The target was a helix-turn-helix transcriptional regulator from Actinomycetota, possibly a single domain of it.

Target sequence: MPTDSLGTAIRAARAAHGLSLQQVAERAGCSPGYVHKLEMDRVRTPSPRVLAGLAEALGLPYDQLMGAAGYEPLATAPTPPAMPGAIKRYSNAHIVKLLEEVQRELAAIRELLATTIRVQ

Starting antibody Fv, numbered sequentially along each chain: VH: QVQLVESGGGVVQPGRSLRLSCAASGFIFSRYGMHWVRQAPGKGLEWVAIISANGDKKYYADSVKGRFTISRDNSKNTLHLQMNSLRAEDTAIYYCARDKDWDDDDEISFNAAVWGQGTTVTVSS VL: QSVLTQPPSVSEAPRQRVTISCSGSSSNDRIEDVNWYQQFPGKAPKLLIYYYDMRHSGVSDRFSGSKSGTSASLAISGLQSEDEAYYYCAATERSNNKFVFGGGTKLTVL

Here is the predicted structure of the unmutated complex.
């Protein structure tokens, strides 16, 4: 019986699992800020990919989350490629990790440029 | 490794201008919203301004609106505050701060997790 | 416009628990986005709590946050002398994307 909002259901399940926003976000492939906005019912059109990840991470029925988010029940809903801009979305945590790697590579480039500038 | 360093503070007369800078290192600067926050001697914290990651959105406290301009140069990893028409009540330590939540949502949630050590501005006659 | 009201000071004995309140003046304050900052004299503020109850990385579990209505609270358990500092709440105004700090609370450990 879906008497709770999407946000209330997500928050309660996360609390029951003892998970932080960051831990849930990593498992759902989104940012901790996005999970927070979902829990506060501040996301107008929640991403079906993120809802699928939350359902898996929190042991919640996917179709219940989709229904609470206002989506029509689609028994054979396709994978995320059916959504506009269907690209893999990384959580902010995953993005930070990738950015740290890019940052290291940029630091090496800056060192090389500094050496080149000194020679000139 | 993550660091913010403010500079450009000093002693100036009322009505003059001063430009503050904040050099960022240890993170991808262009992915984060940035803030200026000030603290007058013996007083609490006062938010001054915010600029979005790409620089297209800027918001100001009423006390500085029309006199201060926040800007950023993502190619040089620097944040700036141009302070015009300075008044005695602008005397404070000025901090730059990085927003923790860098998602590119239009809804701004100020989460200042990284702070500089501040630069002092004194406006006296 | 928005005012976040904090008690000017609180004090409590070591190893006890203290609560610092942060009251918004209207529903326009996003109390669910409240941050809590700790500031020692002469130092920059440090983030303790964000989104009203999430501890920032490296912050002791002695610090916790909560909200009720238009109010938020910071609780510090097991008080230690190094907890003596100023504590500020801060929130975004819902309608104009402005940020506001509370007036700050001086915590004294007796």
């Amino acid at each position: 019986m879906p008497t709770d909002s999407l946000g209330t259901a997500i928050r309660a399940a996360r609390a029951a699992h003892g998970l932080s926003l960051q831990q849930v976000a990593e498992r759902a492939g989104c940012s901790p800020g996005y999970v927070h906005k979902l829990e506060m019912d501040r996301v107008r059109t929640p991403s079906p990919r993120v809802l699928a990840g939350l359902a898996e991470a929190l042991g919640l029925p996917y179709d219940q989350l989709m229904g609470a988010a206002g989506y029509e029940p689609l028994a054979t809903a396709p994978t995320p490629p059916a959504m506009p801009g269907a690209i893999k979305r990384y959580s902010n945590a995953h993005i930070v990790k990738l950015l740290e790697e890019v940052q290291r590579e940029l630091a090496a480039i800056r060192e090389l440029l500094a050496t080149t500038i000194r020679v000139q | 490794q993550v660091q913010l360093v403010e500079s450009g503070g000093g002693v100036v007369q009322p009505g003059r201008s001063l430009r503050l800078s904040c050099a960022a290192s240890g993170f991808i600067f262009s992915r984060y919203g940035m803030h200026w926050v000030r603290q007058a001697p013996g007083k609490g914290l006062e938010w001054v301004a915010i600029i979005s990651a790409n620089g297209d959105k800027k918001y100001y406290a009423d006390s500085v609106k029309g006199r201060f301009t926040i800007s950023r140069d993502n190619s040089k990893n620097t944040l700036h505050l141009q302070m015009n028409s300075l008044r005695a009540e602008d005397t404070a330590i000025y901090y730059c701060a990085r927003d923790k939540d860098w998602d590119d949502d239009d809804e701004i949630s100020f989460n200042a997790a990284v702070w500089g050590q501040g630069t002092t501005v004194t406006v006296s006659s | 416009q928005s005012v976040l009201t904090q008690p000017p000071s609180v004090s409590e004995a070591p190893r006890q628990r203290v609560t610092i309140s942060c009251s918004g003046s209207s529903s326009n304050d996003r109390i669910e986005d409240v941050n809590w900052y700790q500031q020692f004299p002469g130092k920059a503020p440090k983030l303790l709590i964000y989104y009203y109850d999430m501890r920032h990385s490296g912050v002791s579990d002695r610090f916790s946050g909560s909200k009720s209505g238009t109010s938020a609270s910071l609780a510090i358990s097991g008080l230690q002398s190094e907890d003596e500092a100023y504590y500020y709440c801060a929130a975004t105004e819902r309608s104009n994307n402005k940020f506001v700090f509370g007036g700050g609370t001086k915590l004294t450990v007796l």

All structures and all effects of sequence changes were computed predictions, not measurements.

## Mutant 1

The replacements were heavy F27I and D103N with light D33N and Y52R. Heavy Phe27 had no steady contact, while heavy Asp103 hydrogen-bonded to target Ser31. Light Asp33 hydrogen-bonded to target His36 and formed a salt bridge with Arg42, and light Tyr52 hydrogen-bonded to target Arg11.

The combination was predicted to weaken binding, and no reliable pose emerged. Removing negative charge near Arg42 while adding positive charge near Arg11 probably suited this basic surface poorly.

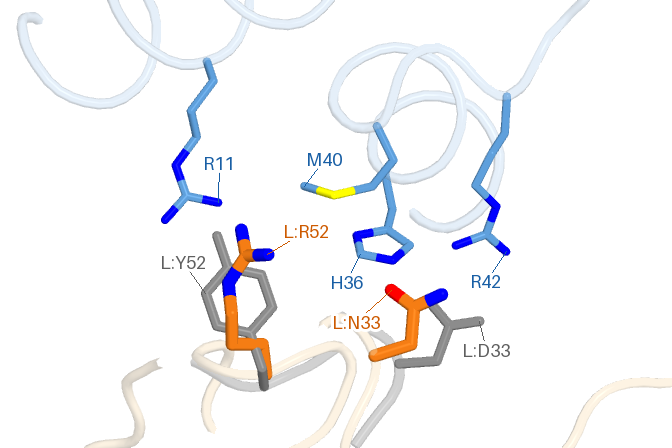
Light D33N and Y52R laid onto the earlier pose near target Arg11, His36, Met40 and Arg42, with old side chains gray, new ones orange and target residues blue. Dashes in these pictures mark polar contacts in a single prediction; only those that persist from model to model count as bonds in the text.

## Mutant 2

Heavy D101E, in CDR-H3, was paired with light Y52R, in CDR-L2. Heavy Asp101 only grazed target Gly33, and light Tyr52 had its hydrogen bond to target Arg11.

Weaker binding was predicted, again without a dependable pose. Y52R was common to both mutants so far, making repulsion from target Arg11 a plausible cause.

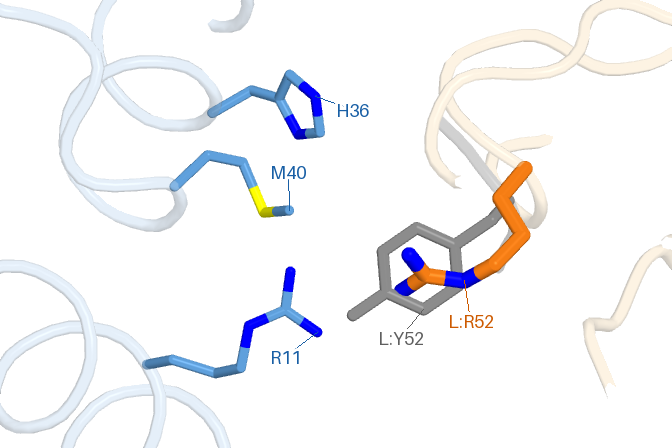
Light Y52R near target Arg11, His36 and Met40.

## Mutant 3

Heavy G33T, W102E and D106E were combined with light R94H. None of the old residues touched the target consistently.

This set was predicted to stabilize the complex and became the working design. The pose shifted, and heavy Glu106 packed against target Tyr34 and Val43 and formed a salt bridge with Lys97. Heavy Glu102 brushed target Ser31, while heavy Thr33 and light His94 made no steady contact. Elsewhere, heavy Ser30 gained a hydrogen bond to target Glu111 and light Arg30 settled against Arg42, but hydrogen bonds from heavy Asp103 to Ser31 and from the light Glu32 backbone to His36 were lost. Glutamate's extra reach at heavy 106 may have helped, though it was not tested alone.

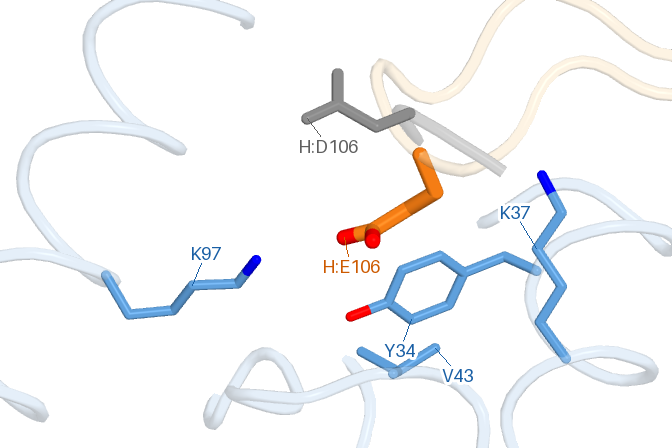
Heavy D106E near target Tyr34, Lys37, Val43 and Lys97, with the old binder laid onto the new pose.

## Mutant 4

Heavy E107Q accompanied light R30E. Heavy Glu107 hydrogen-bonded through its backbone to target Lys37 and rested against Arg42. Light Arg30 also lay against target Arg42, despite their like charges.

Predicted binding was essentially unchanged, so the working design stayed. Heavy Gln107 kept the backbone bond, and light Glu30 had no steady partner. Light Glu32 switched its salt bridge from target Arg42 to Arg11, heavy Arg31 paired with target Glu105, and the light Asp29 backbone bonded to Arg42. Gains and losses may have cancelled.

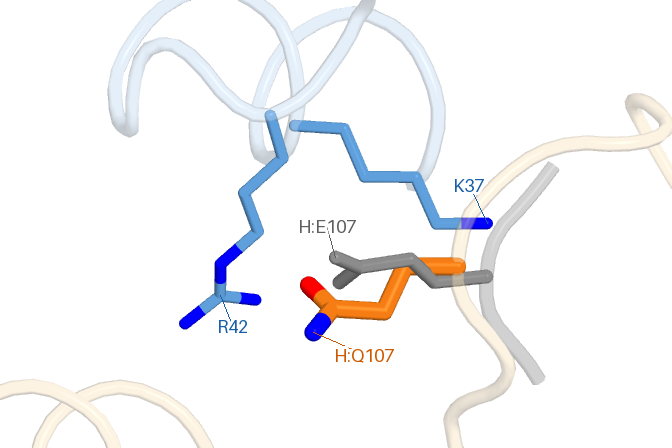
Heavy E107Q near target Lys37 and Arg42.

## Mutant 5

Heavy S30F changed the CDR-H1 serine that hydrogen-bonded to target Glu111. Light D33Q changed the CDR-L1 aspartate that engaged target His36 and Arg42.

The pair was predicted to weaken binding sharply, and its placement was uncertain. Phenylalanine lacks serine's hydroxyl and glutamine lacks aspartate's charge, so either loss could have mattered.

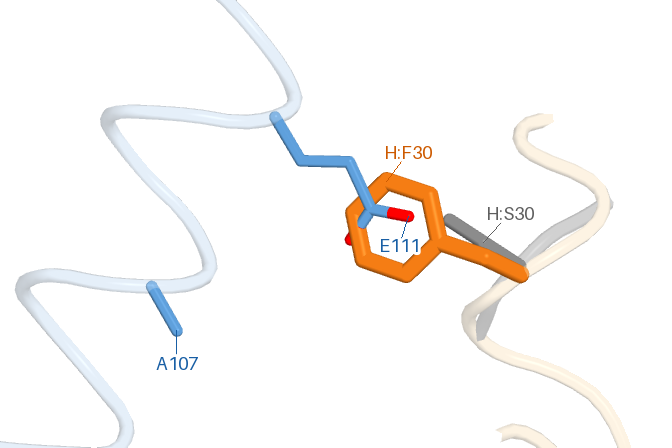
Heavy S30F laid onto the earlier pose near target Ala107 and Glu111.

## Mutant 6

Heavy E106D shortened the side chain that reached target Tyr34, Val43 and Lys97. Light Y51F removed the hydroxyl from a CDR-L2 ring packed against target Leu21, Gly33 and His36.

These small changes were predicted to destabilize the complex greatly, leaving no trustworthy pose. Aspartate may have fallen short of Lys97. The starting design had docked with that same aspartate, however, so the tyrosine hydroxyl may also have mattered in a way its contacts did not reveal.

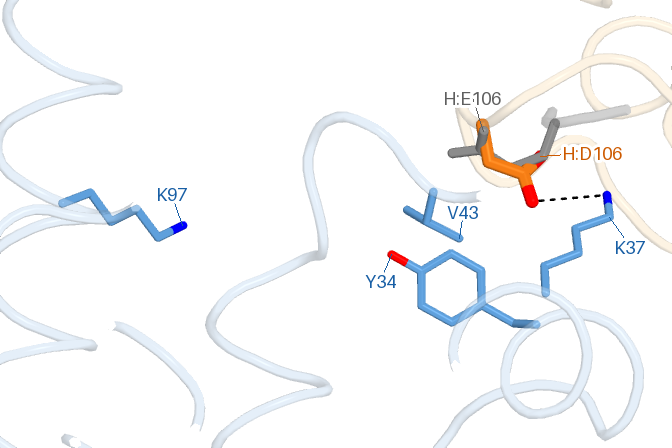
Heavy E106D near target Tyr34, Lys37, Val43 and Lys97.

## Mutant 7

Heavy D104A and E106F came with light E32W and M54V. Heavy Asp104 and Glu106 both packed on target Tyr34 and formed salt bridges with Lys37 and Lys97, respectively. Light Glu32 touched target Met40 and paired with Arg42, while light Met54 lay against target Ser20 and Leu21.

Much weaker binding was predicted, with no settled pose. Exchanging so many acids for nonpolar side chains probably left the target's basic residues without partners.

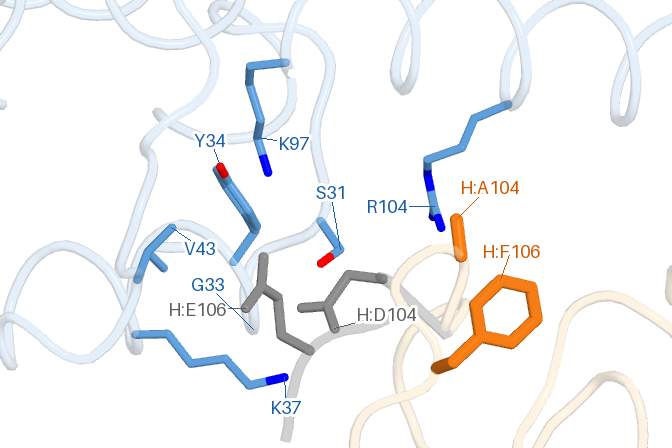
Heavy E106F and D104A laid onto the earlier pose near target Tyr34, Lys37, Val43 and Lys97.

## Mutant 8

Heavy S30Y and E107Y joined light Y51H and M54F. Heavy Ser30 bonded to target Glu111, and heavy Glu107 contacted target Lys37 and Arg42. Light Tyr51 and Met54 covered the target patch around Leu21.

The prediction was a severely destabilized complex that could not be placed reliably. The added rings may have crowded the interface, and the smaller, more polar histidine may have covered Leu21 less well than tyrosine.

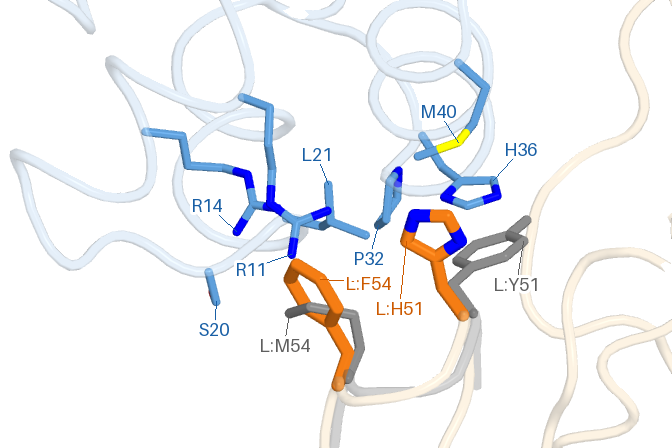
Light M54F and Y51H laid onto the earlier pose near target Ser20, Leu21, Pro32 and His36.

## Mutant 9

Heavy I108L altered a CDR-H3 residue without steady contacts. Light R30M replaced the arginine lying against target Arg42.

Together they were predicted to strengthen binding, and both were carried into the working design. Neither new side chain touched the target consistently. Light His94 now packed on and hydrogen-bonded to target Arg42, while light Glu32 moved its salt bridge from Arg42 to Arg11. Relief of charge repulsion may have contributed, but mutant 4 had also removed light Arg30 without a net gain, so this was at most a partial explanation.

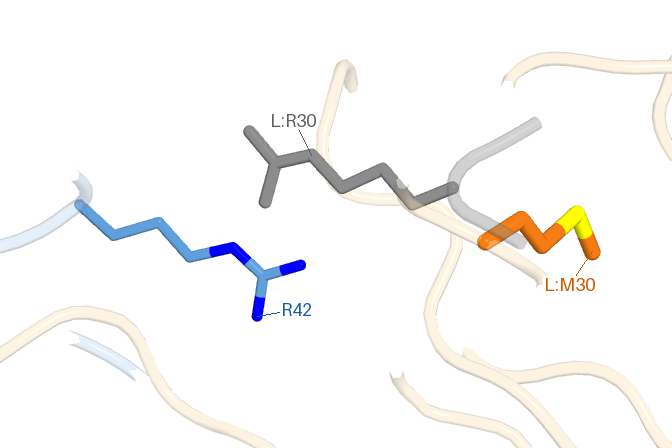
Light R30M near target Arg42.

## Mutant 10

Both replacements, D33G and Y51V, were in the light chain. Asp33 held target His36 and Arg42, and Tyr51 packed against target Leu21, Gly33 and His36.

A large loss of binding was predicted, and no clear pose remained. Glycine offered no carboxylate and valine far less packing surface, which probably left target His36 poorly supported.

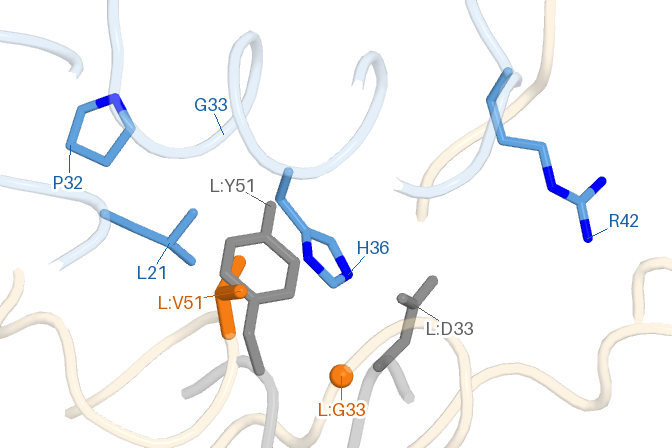
Light Y51V and D33G near target Leu21, Gly33, His36 and Arg42.

## Mutant 11

Light D33E lengthened the acid facing target His36 and Arg42. Light Y51S put a small polar residue in place of the ring over target Leu21, Gly33 and His36.

This mutant was predicted to destabilize the complex markedly and had no dependable pose. Keeping the negative charge was therefore not enough. Glutamate may have misplaced the carboxylate, or loss of the ring may have dominated.

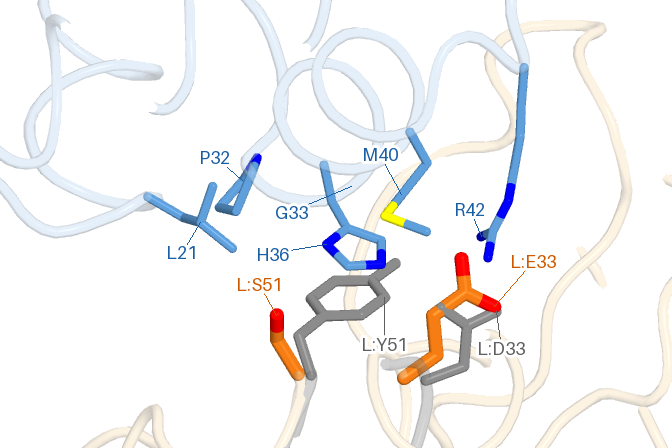
Light Y51S and D33E laid onto the earlier pose near target Leu21, Gly33, His36 and Arg42.

## Mutant 12

Heavy R31I, D103Y and D105N were combined with light D33L. Heavy Arg31 grazed target Ala108. Heavy Asp103 bonded through its backbone to target Arg104, with which heavy Asp105 formed a salt bridge. Light Asp33 engaged target His36 and Arg42.

Predicted binding fell steeply, and the pose was unresolved. Removing acids near both Arg104 and Arg42 likely undermined the charge pairing of both chains.

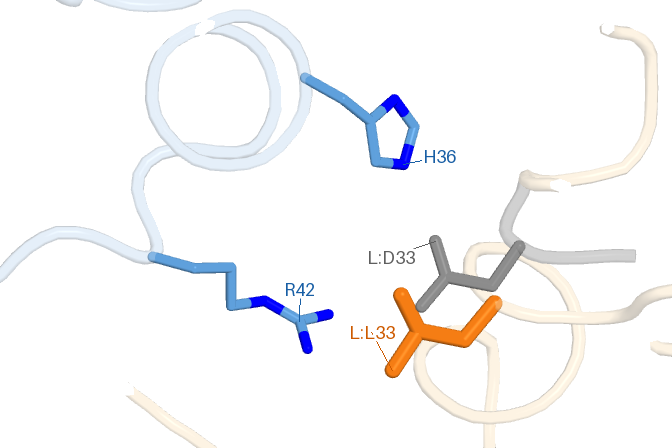
Light D33L near target His36 and Arg42.

## Mutant 13

Heavy D104W was paired with light D33P. Heavy Asp104 lay against target Tyr34 and formed a salt bridge with Lys37, while light Asp33 bonded to target His36 and Arg42.

The complex was predicted to be far less stable, with no reliable arrangement. Neither new residue could form a salt bridge. Tryptophan's bulk and proline's backbone restriction may also have distorted their loops.

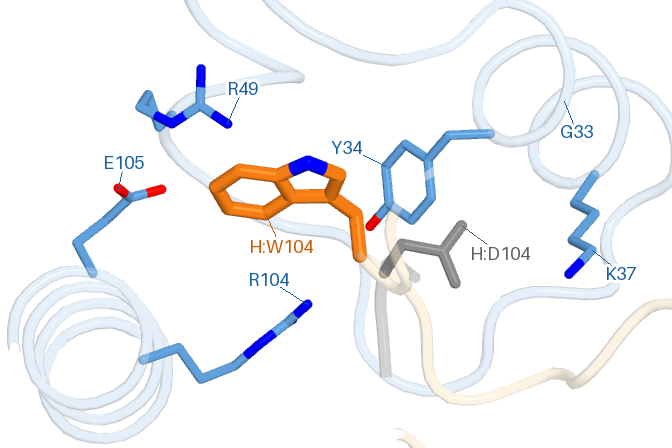
Heavy D104W near target Gly33, Tyr34, Lys37 and Arg104.

## Mutant 14

Heavy E107Y and light Y51W each introduced a larger side chain. Heavy Glu107 made a backbone hydrogen bond to target Lys37, and light Tyr51 sat against target Leu21, Gly33 and His36.

They were predicted to weaken binding substantially, and no pose was well supported. Since neither smaller nor larger residues had succeeded at light 51, the site may have required tyrosine's particular shape and hydroxyl, although heavy Tyr107 could also have been responsible.

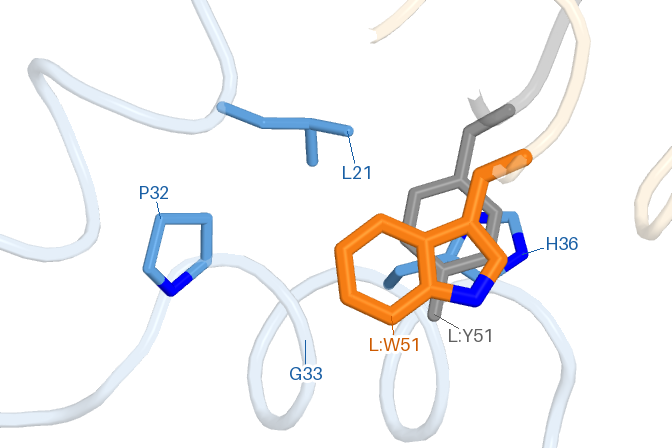
Light Y51W near target Leu21, Pro32, Gly33 and His36.

## Mutant 15

The heavy chain received S30L and D101R. Ser30 packed on and hydrogen-bonded to target Glu111. Asp101 touched target Ser31 and hydrogen-bonded to the backbone of target Gly33.

Strong destabilization was predicted, without a credible pose. Arginine could not replace a carboxylate as the acceptor for a backbone NH, and it may have been repelled by nearby target Lys37. Leucine also gave up the serine hydroxyl.

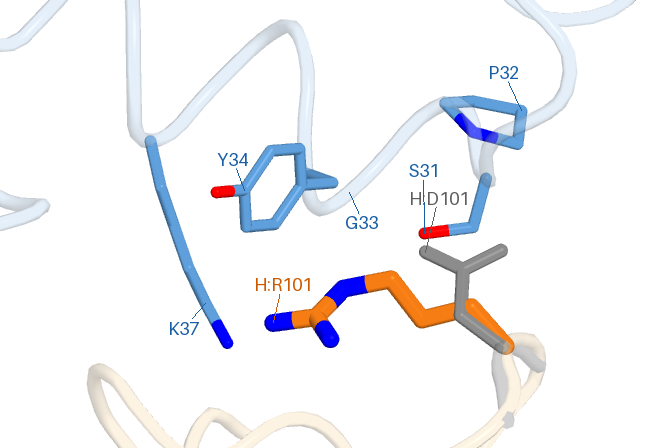
Heavy D101R laid onto the earlier pose near target Ser31, Gly33, Tyr34 and Lys37.

## Mutant 16

Heavy D99E and D101E lengthened two CDR-H3 acids. Asp99 had no steady contact, while Asp101 touched target Ser31 and bonded to the backbone of target Gly33.

Stronger binding was predicted, and this became the working design. Heavy Glu101 kept the backbone bond and added a hydrogen bond to Ser31, whereas heavy Glu99 still lacked a steady partner. Light Met54 moved from target Ser20 toward Gln22 and Pro32, and light Lys67 came near the like-charged target Arg11. The longer acid at heavy 101 plausibly fitted the start of this target helix better, though D99E could have contributed indirectly. D101E had also appeared in mutant 2, which added to the suspicion of light Y52R there.

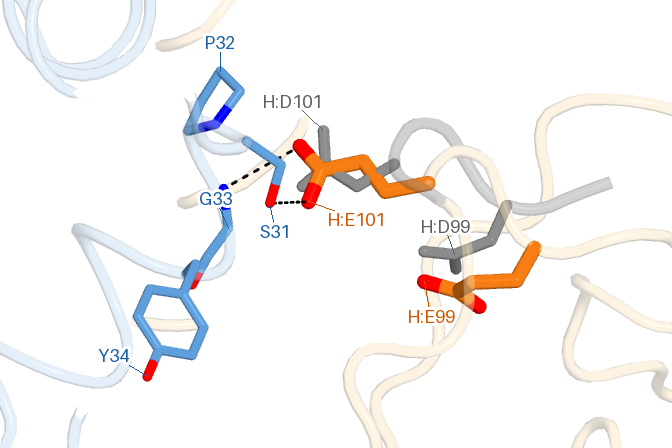
Heavy D101E and D99E near target Ser31, Pro32, Gly33 and Tyr34.

## Mutant 17

Heavy R31F was combined with light D33G. Heavy Arg31 formed a salt bridge with target Glu105 and packed on Ala108. Light Asp33 engaged target His36 and Arg42.

The pair was predicted to weaken binding greatly. Neither new residue made a steady contact, and the salt bridge from heavy Glu106 to target Lys97 disappeared. Light Glu32 turned from target Arg11 to Arg42, which heavy Glu107 now also touched, and light Lys67 moved away from Arg11. These adjustments apparently did not offset the lost charge pairs.

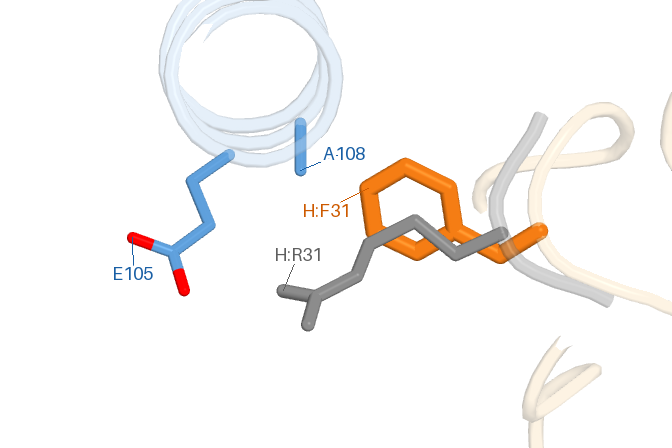
Heavy R31F near target Glu105 and Ala108.

## Final design and target preferences

Mutant 16 was the best overall, with a confidently modelled interface and much stronger predicted binding than the start. It carried heavy G33T, D99E, D101E, W102E, D106E and I108L, with light R30M and R94H.

Final sequence: VH: QVQLVESGGGVVQPGRSLRLSCAASGFIFSRYTMHWVRQAPGKGLEWVAIISANGDKKYYADSVKGRFTISRDNSKNTLHLQMNSLRAEDTAIYYCAREKEEDDDEELSFNAAVWGQGTTVTVSS VL: QSVLTQPPSVSEAPRQRVTISCSGSSSNDMIEDVNWYQQFPGKAPKLLIYYYDMRHSGVSDRFSGSKSGTSASLAISGLQSEDEAYYYCAATEHSNNKFVFGGGTKLTVL

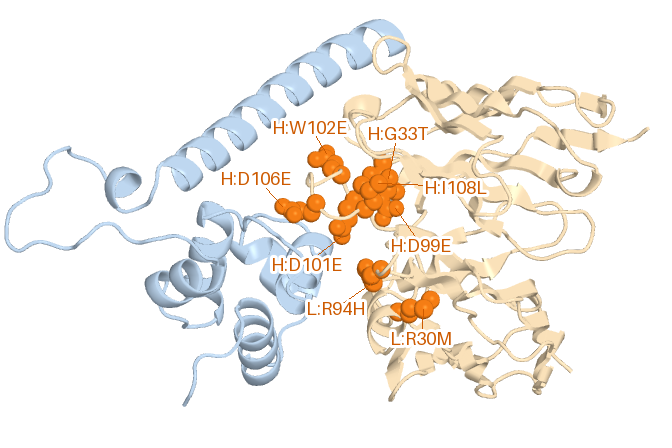
The final complex, with the target pale blue, the binder pale orange and side chains that differ from the start shown as orange spheres.

The predictions favored an acidic CDR-H3: heavy Glu101 at target Ser31 and Gly33, heavy Asp104 at Tyr34 and Lys37, and heavy Glu106 at Val43 and Lys97. Heavy 107 contacted target Lys37 through its backbone and appeared to tolerate glutamine. In CDR-H1, basic Arg31 complemented target Glu105, and nonpolar Ile28 packed on target Glu111.

On the light chain, they favored Asp33 against target His36 and Arg42, Glu32 against Arg11 and Met40, and His94 beside Arg42. Light Tyr51 and the flexible Met54 supplied packing around target Leu21.

Every mutant that replaced light Asp33 or Tyr51, even conservatively, was predicted to bind more weakly. The predictions also disfavored stripping the interface acids, placing arginine at light 52 or heavy 101, and adding bulk at heavy 30. Because replacements always came in groups, these preferences for individual positions remained inferences.